The target is a ubiquinol-cytochrome C chaperone family protein from an Alphaproteobacteria bacterium.

Target sequence: MPGLKRKGNASEDAVLALYAATLTQIRNPAFYIGASVPDTFDGRFDLLLLHVFLILQRLMDHPDYNELSQSLFDTMFKDMDQTLREMGIGDMGVPKHMKRMMKAFNGRMHAYQEGLTQGDEVLKSALTRNLYGTVKELSPQALDKMVAYIHENVKDLKEQDLNELAAGQIKFSEKGLGNDGNDAE

Starting minibinder sequence: MSKEERLELYRKVFKEVLKLFRVFLREVKKLEESGEPSEEKVNELFKESAREVERKYSSKVPPEILQFMVDLFDIFFLIFVEFLRGERRRRRR

All structures and outcomes described here were predicted computationally, and none has been tested by experiment.

The first candidate carried E82R+G86N on the binder's third helix. E82 lay near the like-charged D42 of the target, while G86 only grazed target R100. The candidate ranked better than the start and became the working design. R82 formed salt bridges with target D42 and D46 and packed against F45, although it also approached the positive R108; N86 made little contact. Trading repulsion for attraction may have helped, but the two edits were not tested separately.

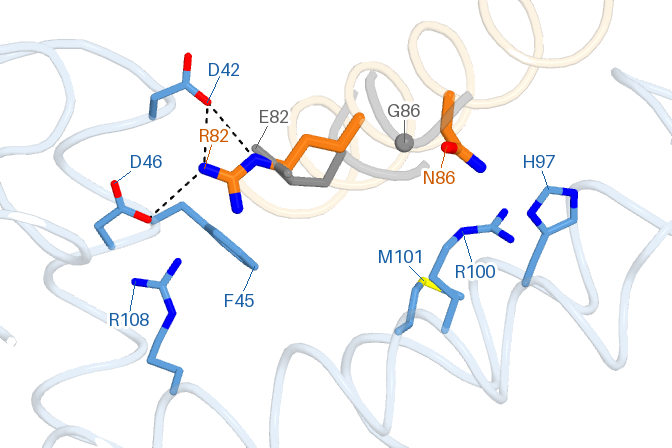
E82R+G86N near target D42, D46, R100 and R108, with old side chains in gray, new ones in orange and target residues in blue. Only one of the repeated predictions is pictured each time, with dashes for its possible hydrogen bonds; only those that persist from model to model count as bonds in the text.

I75V+F76Y+I79F altered the hydrophobic middle of the same helix. I75 had touched target F45, L48 and M76; F76 had rested on target M76 and M80; and I79 had lain among target F45, M76, F77 and M80. This combination ranked worse. V75 reached only target L23, Y76 lost target M76, and F79 lost target M80. The reshaped side chains probably fitted this nonpolar patch less closely.

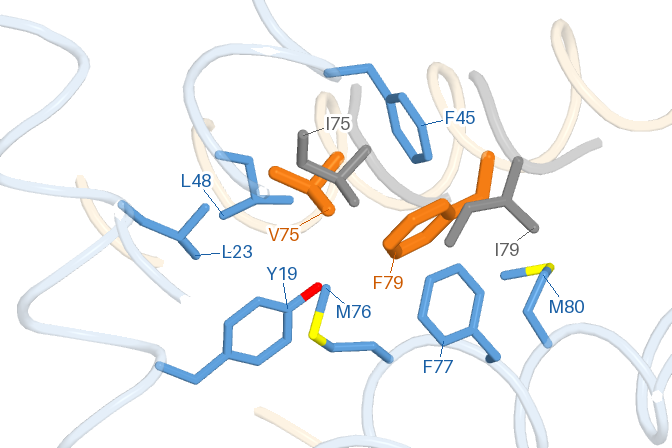
I79F and I75V with target L23, F45, L48, M76, F77 and M80.

In L72R+F76H+F80Y, the replaced residues had packed against target L23, the M76 and M80 pair, and L84, respectively. The result ranked far worse. R72 paired with target D79, H76 hydrogen-bonded to target T83, and Y80 touched target I89, but the binder shifted, and Y10 and R11 on its first helix lost their contacts. The new polar interactions apparently could not make up for the disturbed packing.

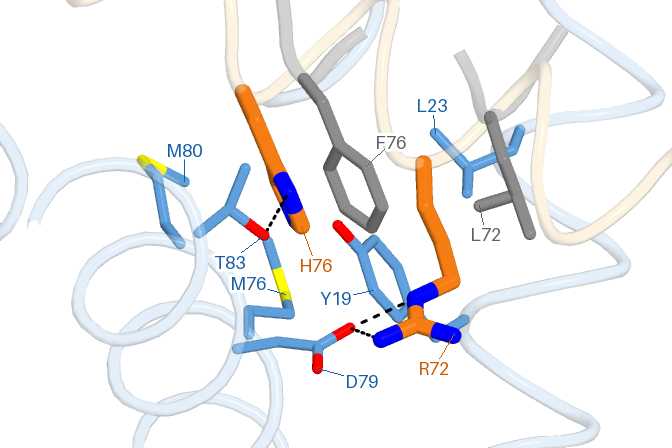
F76H and L72R with target L23, M76, D79, M80 and T83.

Another third-helix pair was D71N+I79F. D71 had packed against target L23, and I79 against target F45, M76, F77 and M80. Together the edits ranked far worse. N71 gained a hydrogen bond to target R27, while F79 left target F45 and M76 and reached toward D81, L84 and M101. The ring may have been ill suited to the space isoleucine filled, though the lost charge at position 71 could also have mattered.

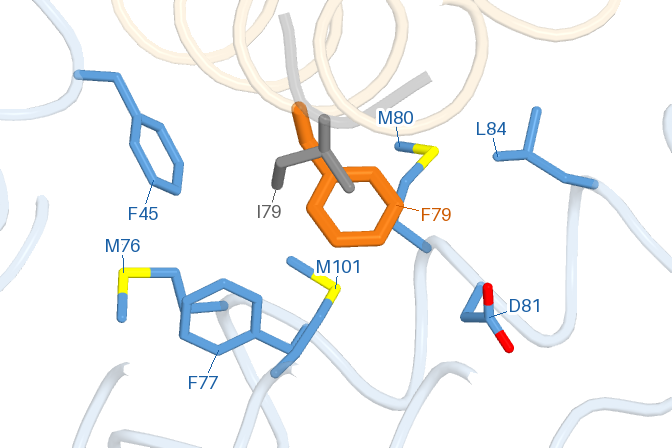
I79F among target F45, M76, F77, M80, D81, L84 and M101.

F46Y+R90E combined an edit on the second helix, where F46 lay against target F41, with one near the binder's C-terminus, where R90 brushed target D91. It ranked better, and both edits entered the working design. Y46 kept the aromatic contact, and E90 formed a salt bridge with target R100. That added charge pair was the likeliest source of the gain.

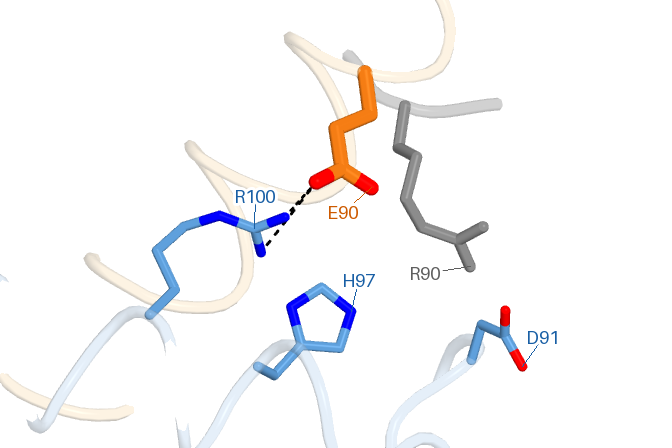
R90E beside target D91, H97 and R100.

F21L+F80I replaced two aromatic rings with aliphatic side chains. F21, on the first helix, had touched target M80, and F80 had covered target L84 and I89. The ranking was far worse. L21 and I80 both contacted target M80, but position 80 no longer reached L84 or I89, and binder F83 lost target M101. The smaller side chains probably left this hydrophobic surface underfilled.

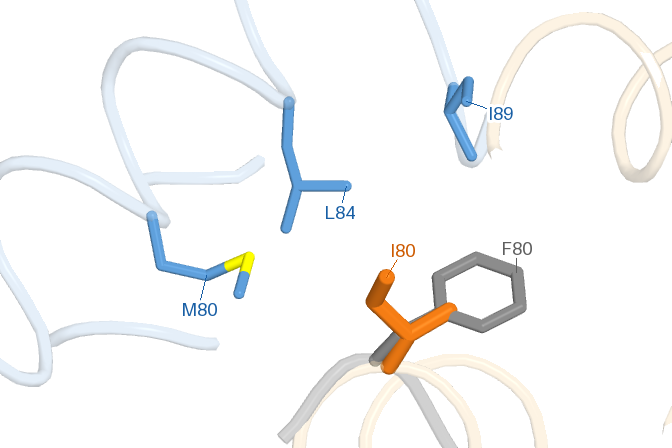
F80I with target M80, L84 and I89.

The next candidate was I79S+F83Y. I79 still occupied its site among target F45, M76, F77 and M80, and F83 packed against target D81, L84, M92 and M101. This candidate ranked far worse. S79 made only glancing contact with the target's M76 and M80, while Y83 hydrogen-bonded to the target backbone at I89 and G90. Serine is small and polar, so the emptied hydrophobic site was the more likely cause.

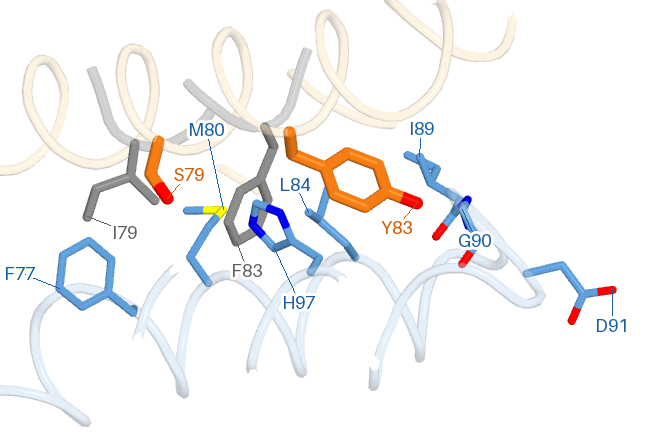
F83Y and I79S with target F77, M80, L84, I89, G90 and H97.

On the first helix, Y10F+F14E changed a tyrosine lying on target A17 and A20 and a phenylalanine lying on target L16 and T75. The pair ranked worse than the working design. F10 preserved the tyrosine's contacts, whereas E14 lost target T75 and brought a negative charge close to target D79. Lost packing and repulsion at position 14 offered a plausible explanation.

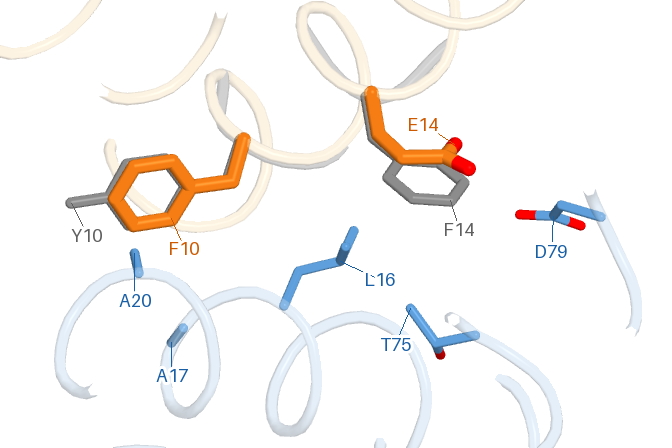
F14E and Y10F with target L16, A17, A20, T75 and D79.

L72F+D74S involved neighbors on the third helix, L72 in contact with target L23 and D74 with target F41. It ranked far worse. The prediction did not settle on a reliable binding arrangement, so there were no new contacts to explain the result.

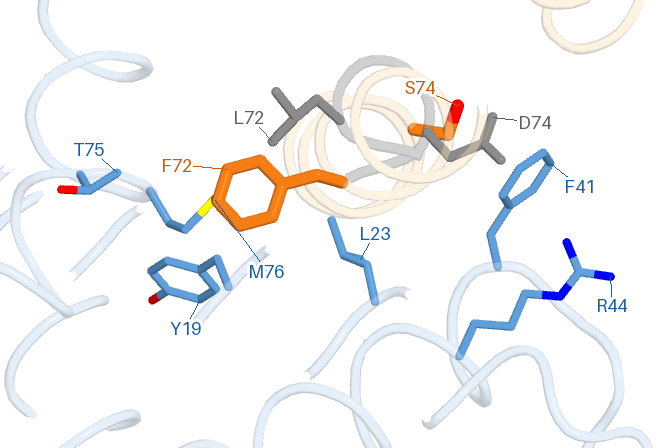
L72F and D74S laid onto the earlier design's pose, with target L23, F41, R44 and M76.

L18K+R82E+F83Y restored one starting residue and revisited the tyrosine at position 83. L18, on the first helix, had scarcely reached target T83. R82 had paired with target D42 and D46, touched F45 and lain near R108, and F83 had packed against target D81, L84, M92 and M101. The candidate ranked better and became the working design. K18 formed a salt bridge with target D79, Y83 packed against target L84 and H97, and E82 again sat near target D42. The lysine may have supplied the gain, but no edit could be credited alone. Evidently the salt bridges of R82 were dispensable, and Y83 was acceptable with I79 in place.

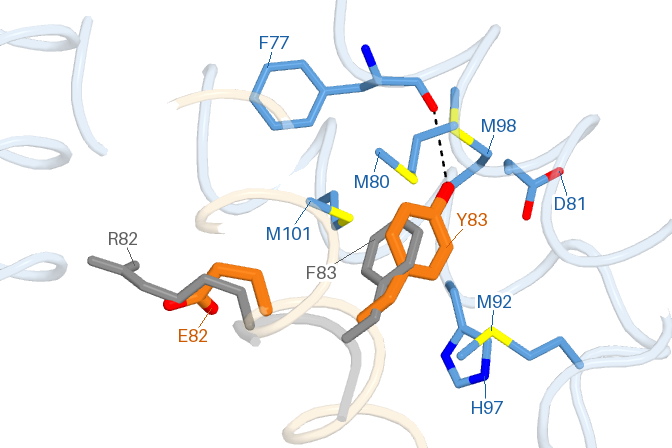
F83Y and R82E with target F77, D81, M92, H97, M98 and M101.

F68Y+I79F+R85K spanned much of the third helix. F68 had touched target A20 and L23, I79 had touched target M76, F77 and M80, and R85 had paired with target D42. These edits ranked worse. K85 kept the salt bridge, but Y68 lost target L23, and F79 gave up target M80 while gaining F45 and L48. The wider reach of F79 did not appear to mean a better fit, although Y68 may have shared the blame.

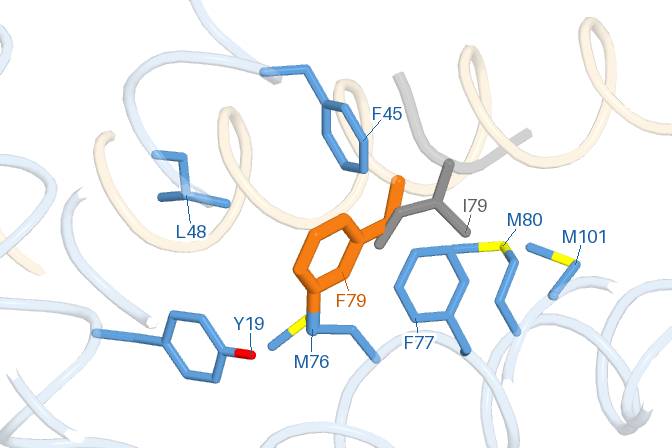
I79F among target F45, L48, M76, F77 and M80.

Before L78D+F80M+E82Y, binder L78 lay against target F41 and F45, F80 against target M80, L84 and I89, and E82 near target D42. A worse ranking followed. D78 formed a salt bridge with target R44 but lost F45, and M80 of the binder did not reach target I89. Y82 packed against target F45, F77 and M101. Placing a carboxylate beside aromatic rings and removing the ring at position 80 probably outweighed these gains.

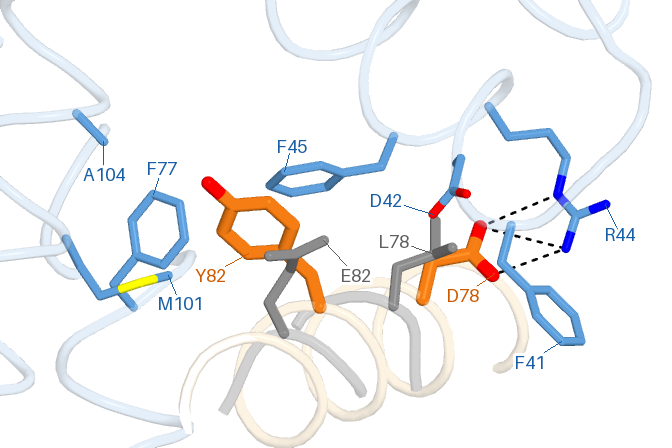
E82Y and L78D with target F41, D42, R44, F45, F77 and M101.

I75V+V81M+E87V also lay entirely on the third helix. I75 had packed against target L23, L48 and M76, V81 had no consistent partner, and E87 had touched target G90 and H97. This set ranked better and was carried forward. V75 retained target L48 and M76, V87 retained target H97, and M81 still made no lasting contact. Binder E82 was no longer close to target D42. Relief of that repulsion may have helped, but the contacts gave no clear explanation.

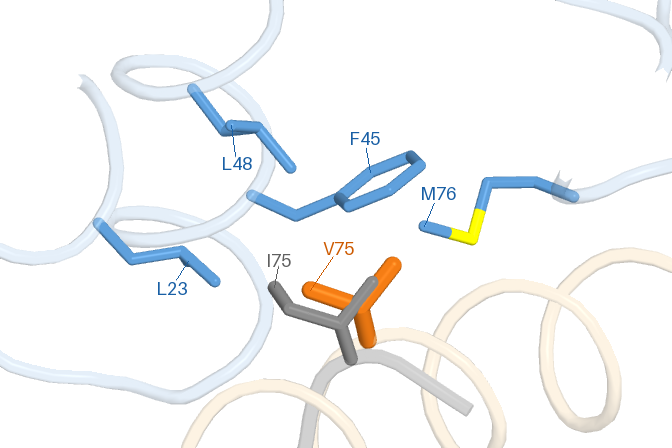
I75V with target L23, F45, L48 and M76.

D71N+I79F+E82R brought together three edits seen before. In the working design, D71 packed against target L23 and formed a salt bridge with R27, I79 touched target F45, M76, F77 and M80, and E82 rested on target M101. The combination ranked far worse. N71 kept only a hydrogen bond to target R27, and F79 again lost target M80. R82 regained its salt bridges to target D42 and D46, which apparently could not offset the changes at positions 71 and 79.

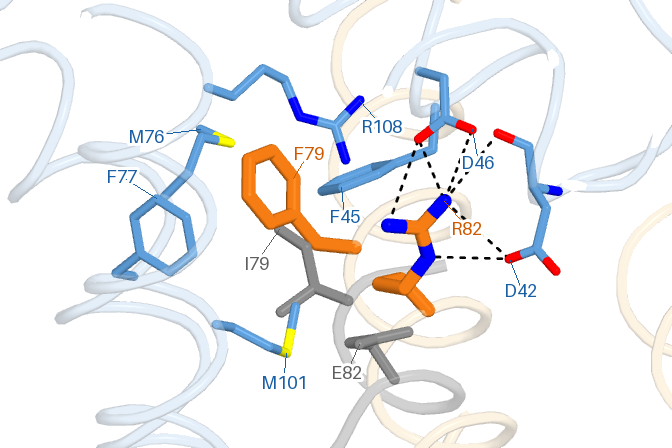
I79F and E82R with target D42, F45, D46, M76, F77 and R108.

N43I+F68Y+F77I included two residues facing target F41: binder N43 on the second helix, which skimmed it, and binder F77, which packed against it. F68 lay on target A20 and L23. This candidate ranked far worse. I43 gained contact with target F41 as I77 nearly lost it, and Y68 kept both partners. Removing the aromatic ring at binder position 77 may have been costly, though Y68 had now appeared in two lower-ranked candidates.

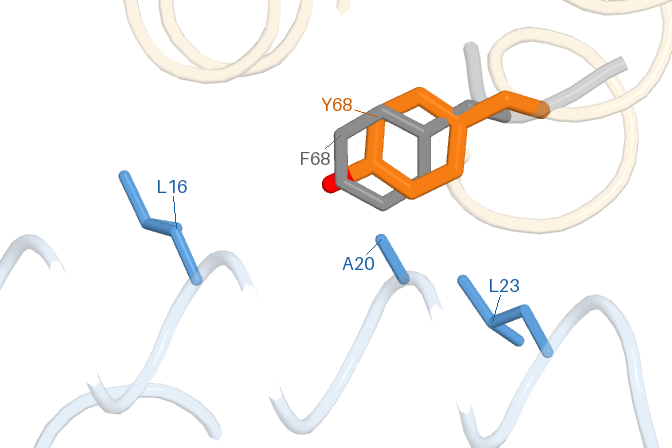
F68Y beside target L16, A20 and L23.

R22K+D71N+E82R edited three charged residues. R22, on the first helix, had packed against target T83 and M87, hydrogen-bonded to T83 and paired with E86. D71 had engaged target L23 and R27, and E82 had touched target M101. The candidate ranked far worse. K22 and N71 kept their packing but lost their polar interactions, while R82 again paired with target D42 and D46 near R108. The lost interactions were a plausible cause, with lysine unable to reproduce the bonding of arginine's broad guanidinium group.

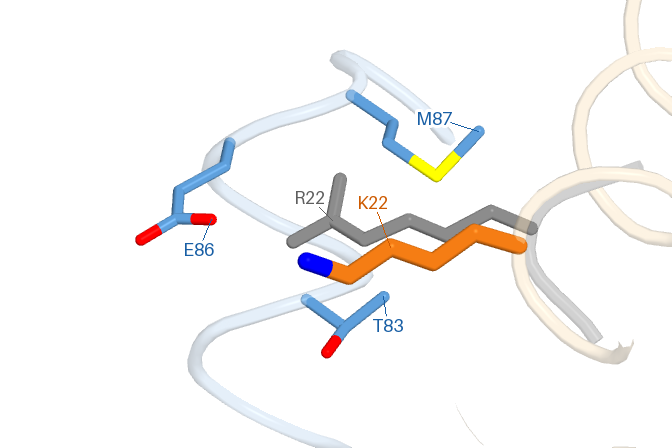
R22K with target T83, E86 and M87.

The best design overall was the one produced by I75V+V81M+E87V. It ranked far better than the start and had a confidently predicted interface. Its net edits were L18K+F46Y+I75V+V81M+F83Y+G86N+E87V+R90E, with position 82 back at glutamate.

Final sequence: MSKEERLELYRKVFKEVKKLFRVFLREVKKLEESGEPSEEKVNELYKESAREVERKYSSKVPPEILQFMVDLFDVFFLIFMEYLRNVRRERRR

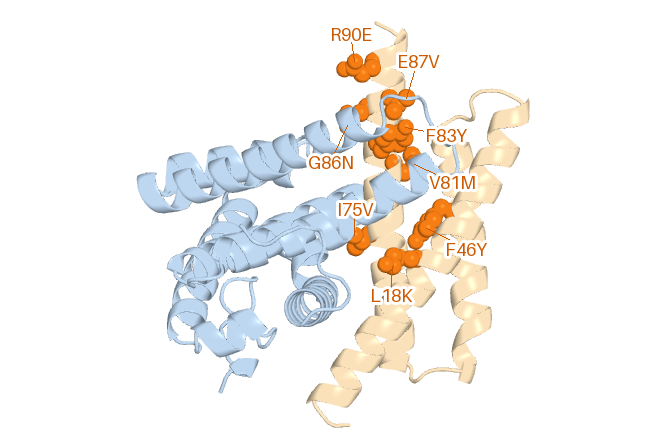
The final complex, with the target in pale blue, the binder in pale orange and side chains that differ from the start as orange spheres.

The predictions favored a binder that preserves a close hydrophobic fit, chiefly through its third helix. Isoleucine at binder position 79 suited the site formed by target F45, M76, F77 and M80; every candidate with phenylalanine or serine there ranked lower. Binder F21, F76 and F80 covered target M76, M80 and L84, binder F77 and L78 covered target F41, and binder F14, F68 and L72 covered target L16, A20 and L23. Positions 75 and 83 were more tolerant, accepting isoleucine or valine and phenylalanine or tyrosine, respectively.

Around this core, the predictions favored complementary charges: binder K18 with target D79, binder R22 with target E86, binder D71 with target R27, and binder E90 with target R100. The salt bridges from binder R11 and R85 to target D13 and D42 were also retained, whereas a positive charge at position 82 was not required. Because edits always came in groups, these preferences remain inferences. They argue against D71N, against shrinking the core's aromatic residues, and against putting polar or charged side chains in place of its hydrophobic ones, even where a new salt bridge would form.